Substitutions in an antibody Fv against a pentacotripeptide-repeat region

The target is the pentacotripeptide-repeat region of a PRORP domain-containing protein from flowering plants (Mesangiospermae).

Target sequence: MNRRGIPGEPDSYILLIKSYLSKGEPADAKTALDSMIEGGHIPESSLFRSVIESLFEDGRVQTASRVMKSMVEKGVMENMDLVAKILEALFMRGHVEEALGRIDLLMQSGCALQFDSLLSVLAEKGKTIAALKLLDFALREIAV

Starting design: VH: QVQLLESGAVLARPGTSVKISCKASGFSFSKAFYHWVKQRPGQGLEWIGGNIPGYGIAMYDPKFQGRVTITADTSTSTVFMELSSLRSEDTAVYYCARSDNGIIDYWGQGTLVTVSS VL: DIQMTQSPSSLSASVGDRVTITCKASQDIHDELSWYQQKPEKAPKSLIYYTNKLEDGVPSRFSGSGSGTDYTLTISSLQPEDFATYYCLQYDELPLTFGGGTKVEIK

Numbering runs sequentially along each chain, without an antibody scheme. The structures are models, and every verdict on binding comes from a computed assessment of the interface, not a measurement.

The starting Fv lies across several target helices and loops. Heavy F33, I52, Y55, I57 and M59 cover target V96, E97, L100, K133 and F137, while heavy K31 pairs with target D104 and E141. Light D31, E32 and D92 form salt bridges with target R60, R66 and R93, respectively. This design is the current lead at the outset.

The first mutant combines heavy Y55T, heavy G56K and light D92Y, and is a far poorer predicted binder. It has no reliable pose. Threonine may be too small to cover target L100 and F137, lysine brings positive charge near target K133, and tyrosine cannot keep the salt bridge to target R93. Any of these could matter.

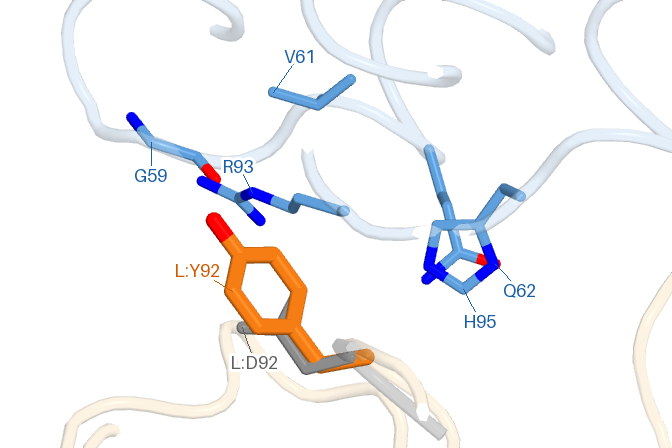
Light D92Y overlaid on the earlier pose near target R93 and H95, with the old side chain gray, the new one orange and target residues blue. Here and below, any dashes link polar atoms that lie close in one sampled model; a bond that most other predictions lack is treated as absent in the text.

Heavy F33R with light H30Q gives a large predicted loss. The original rings rest on target E97 and on target G59 and R60, respectively. Arginine might seem a natural partner for E97, but the model finds no dependable placement, leaving the cause open.

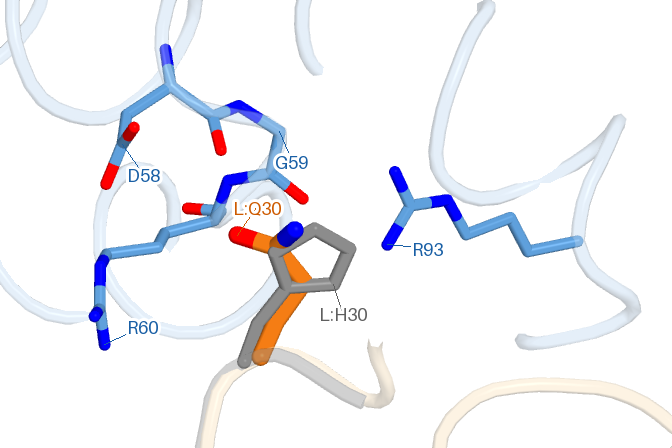
Light H30Q overlaid on the earlier pose beside target G59 and R60.

Heavy G102R, light H30Y and light Y91N together are predicted to diminish binding sharply. Heavy G102 only grazes target Q62 and E97, light H30 lies against the target's G59 loop, and light Y91 makes a backbone hydrogen bond with target Q62. The mutant's pose is too uncertain to show what replaces these contacts.

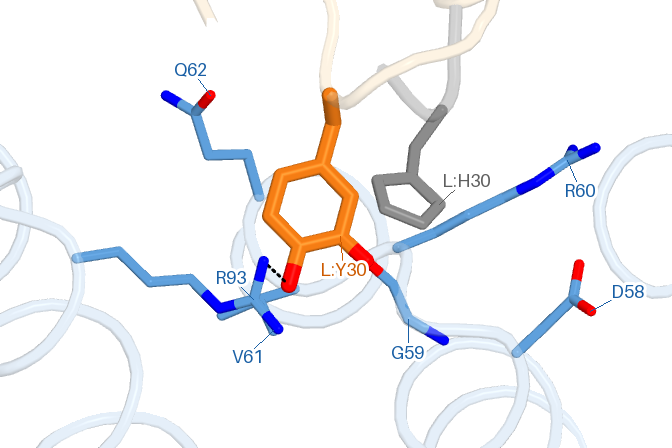
Light H30Y with target G59, R60 and Q62.

With heavy Y55F, heavy D100W and light D31G, the modelled interaction gets much weaker. Position 55 keeps its ring and position 100 sheds a negative charge close to target E97, but tryptophan adds bulk and glycine cannot pair with target R60. No convincing pose emerges.

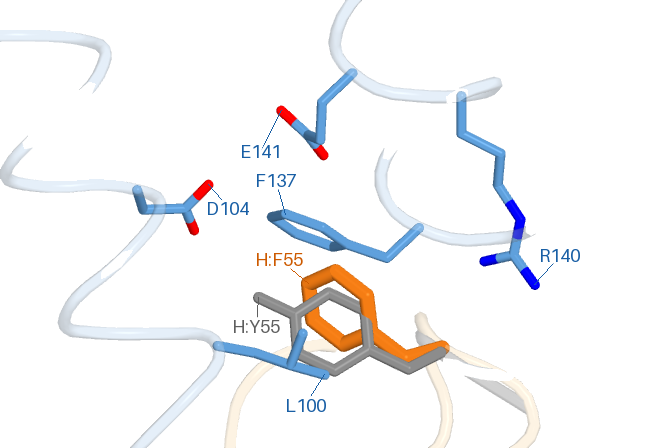
Heavy Y55F overlaid on the earlier pose near target L100, D104 and F137.

Light Y91W, D92G and L94Y make a poorer predicted binder. The new rings lie against target Q62, G94 and H95, and light G92 keeps the backbone bond to target H95. However, the salt bridge to target R93 disappears, as does the one between light E32 and target R66. Added packing apparently fails to make up for the charge pairs.

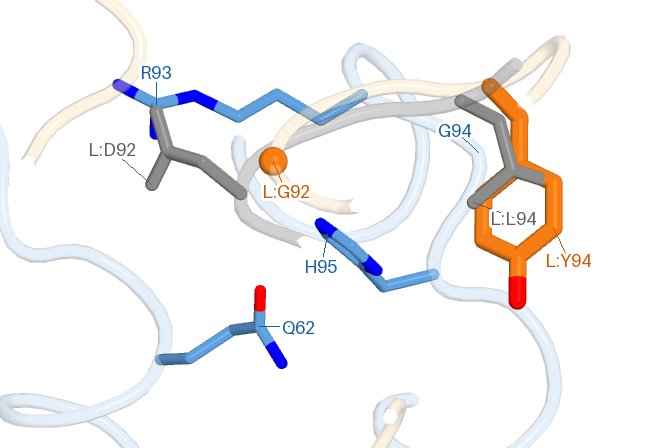
Light L94Y and D92G with target R93, G94 and H95.

Light D31G alone brings a large predicted loss, with no trustworthy pose. This suggests that the salt bridge to target R60 anchors the light chain, although glycine may also loosen the loop. The substitution could account for the earlier result with heavy Y55F and D100W, so neither of those can be judged from it.

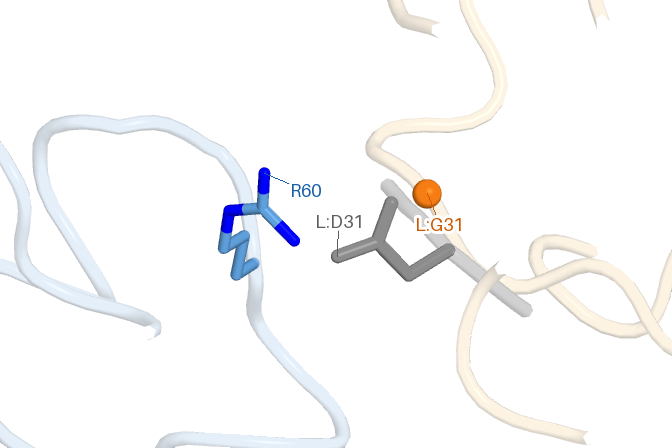
Light D31G beside target R60.

Heavy N101E is predicted to boost binding. Asparagine makes a backbone hydrogen bond with target E97; glutamate instead makes one with target R66 and forms salt bridges with target K69 and R102. Reaching this basic patch probably outweighs the nearby negative charge of target E98. Heavy D100 also no longer sits close to target E97. The mutant becomes the current lead.

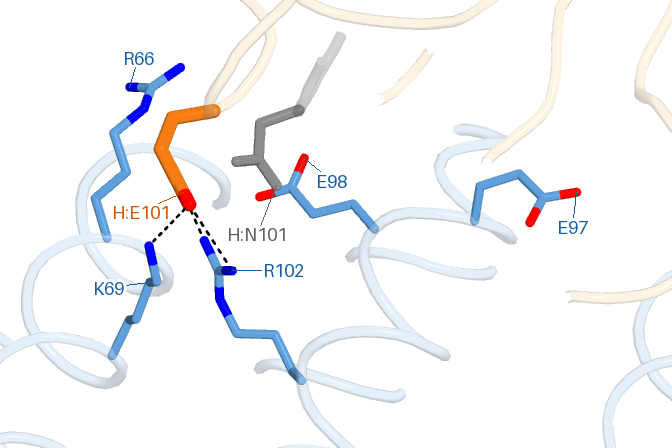
Heavy N101E among target R66, K69, E98 and R102.

Adding heavy G54A, light L94N and light L96A yields a predicted gain. Light N94 gives up leucine's packing on target H95, keeps the backbone pairing with target R93 and adds a hydrogen bond to the backbone of target G94. A polar side chain plausibly suits this loop, but the credit cannot be assigned. Heavy 54 only brushes target R140, and light 96 has no consistent contact, before or after. All three carry forward in the current lead.

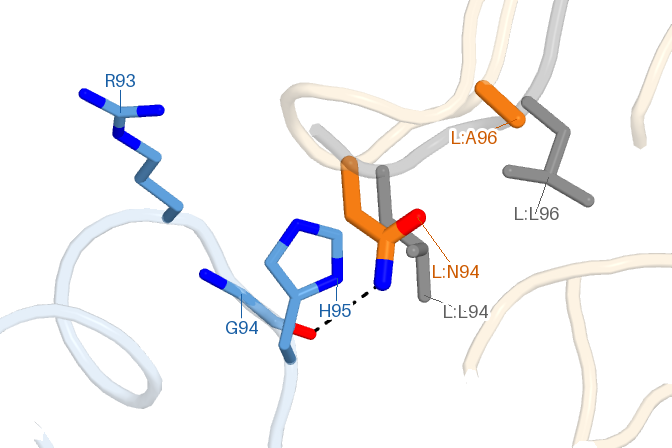
Light L94N and L96A near target R93, G94 and H95.

The modelled interaction gets much stronger with heavy I57D and G102F. Where glycine hardly reaches target Q62, phenylalanine nestles against target Q62, L90, H95 and E98, seemingly filling empty space. Heavy 57 trades packing on target V96 and K133 for a backbone hydrogen bond with K133. Heavy I52 and Y55 also gain backbone bonds, to target E97 and K133 respectively. The individual contributions are unresolved, and both substitutions join the current lead.

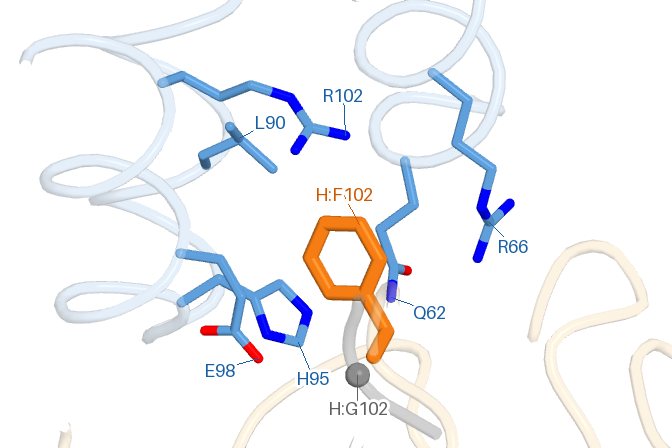
Heavy G102F with target Q62, L90, H95 and E98.

Heavy G50T, heavy Y55V and light D31L produce a far poorer predicted binder, without a reliable pose. In the current lead, heavy Y55 spans target L100, G101, D104 and F137 and hydrogen-bonds to D104, a role valine is unlikely to fill. Leucine forfeits the charge pair with target R60, and threonine adds bulk near target E97.

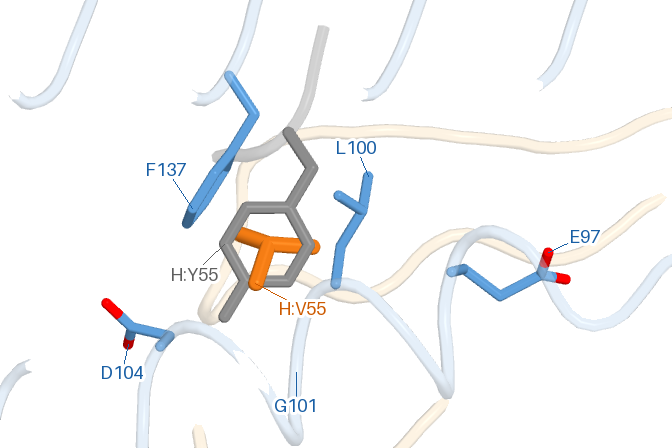
Heavy Y55V facing target L100, D104 and F137.

Heavy D57I, heavy F102Y and light E93I amount to a large predicted loss. Heavy 57 keeps its backbone bond to target K133, and light 93 still rests on target R93. The clearest change is at heavy 102, where tyrosine only skims target Q62, R66 and H95. Its hydroxyl may not fit where phenylalanine does, though it is not tested alone. Backbone bonds from heavy I52 to target E97 and from light Y91 to target H95 also vanish.

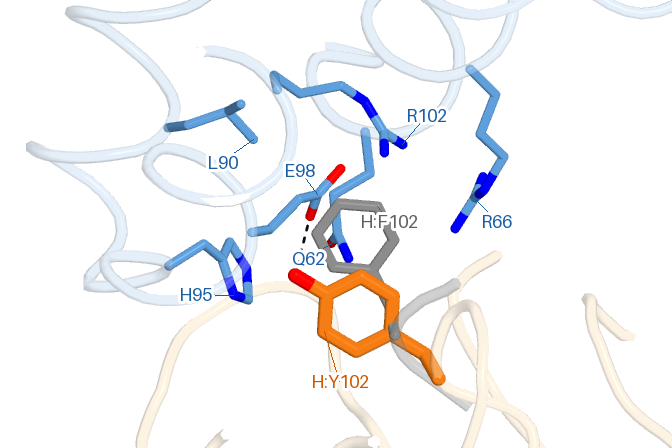
Heavy F102Y near target Q62, R66, L90 and H95.

Pairing heavy F33A with heavy E101N is predicted to diminish binding greatly. The pose becomes uncertain. Alanine lacks the ring that covers target E97 and E98, and asparagine lacks the charge that engages target K69 and R102. The starting design docks with heavy N101, so the missing ring may be an important factor.

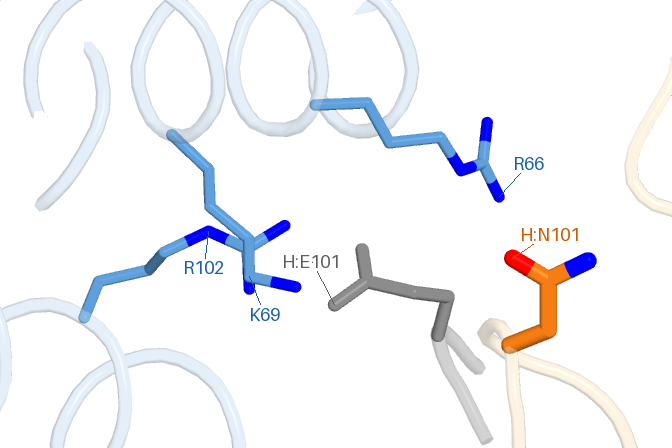
Heavy E101N overlaid on the earlier pose near target K69 and R102.

With light D92Y on its own, the modelled interaction gets much weaker. Tyrosine lies against target R93, hydrogen-bonds to it and makes backbone bonds with target Q62 and H95, but the salt bridge is gone. Heavy F102 also loses touch with target L90. As with glycine here, neutral contacts seem a poor substitute for aspartate's charge.

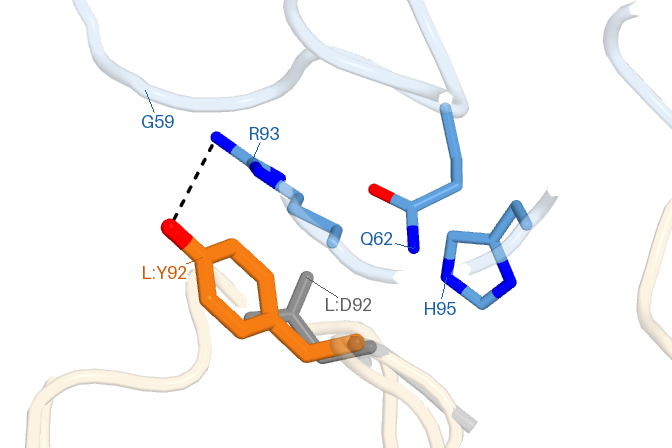
Light D92Y with target Q62, R93 and H95.

Heavy G56D with light Y91R is a far poorer predicted binder. Heavy D56 scarcely meets the target, and light R91 keeps the backbone bond to target Q62 but loses the one to H95. Heavy D57 gains a salt bridge with target K133 while coming close to the like charge of target E97, and heavy F33, I52 and Y55 each lose contact with part of their site. This broader shift may explain the result.

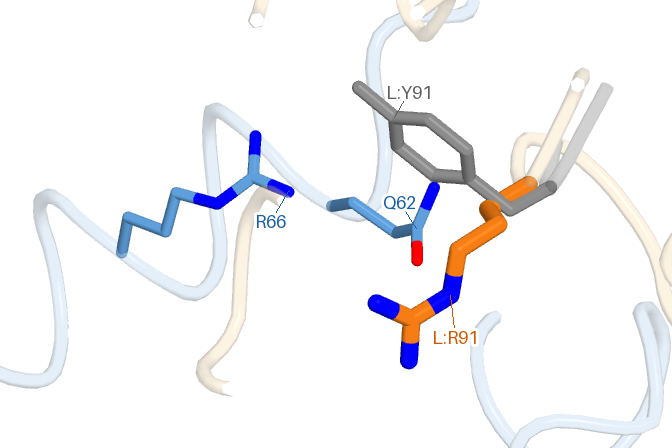
Light Y91R beside target Q62 and R66.

The best design overall carries heavy G54A, I57D, N101E and G102F with light L94N and L96A. It is a far better predicted binder than the start, and its interface is modelled with confidence.

Final design: VH: QVQLLESGAVLARPGTSVKISCKASGFSFSKAFYHWVKQRPGQGLEWIGGNIPAYGDAMYDPKFQGRVTITADTSTSTVFMELSSLRSEDTAVYYCARSDEFIIDYWGQGTLVTVSS VL: DIQMTQSPSSLSASVGDRVTITCKASQDIHDELSWYQQKPEKAPKSLIYYTNKLEDGVPSRFSGSGSGTDYTLTISSLQPEDFATYYCLQYDENPATFGGGTKVEIK

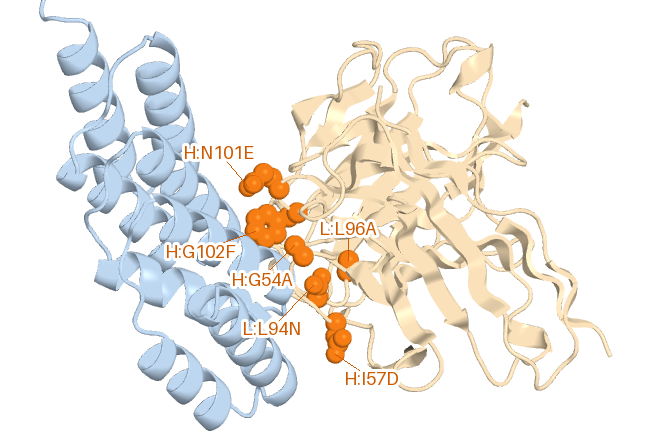
The final complex, with the target pale blue, the binder pale orange and side chains that differ from the start as orange spheres.

The predictions favor acidic side chains facing the target's basic residues. Light D31 at target R60, light D92 at target R93 and heavy E101 at target K69 and R102 have the support of single substitutions, and light E32 pairs similarly with target R66. With less certainty, they favor phenylalanine at heavy 102 against target L90 and H95, phenylalanine at heavy 33 over target E97 and E98, tyrosine at heavy 55 across target L100, D104 and F137, and a polar residue at light 94 beside target G94. They argue against neutralizing light 31 or 92, even in exchange for extra packing. Combined substitutions also suggest avoiding small side chains at heavy 33 and 55, tyrosine at heavy 102, and replacement of light H30 or Y91.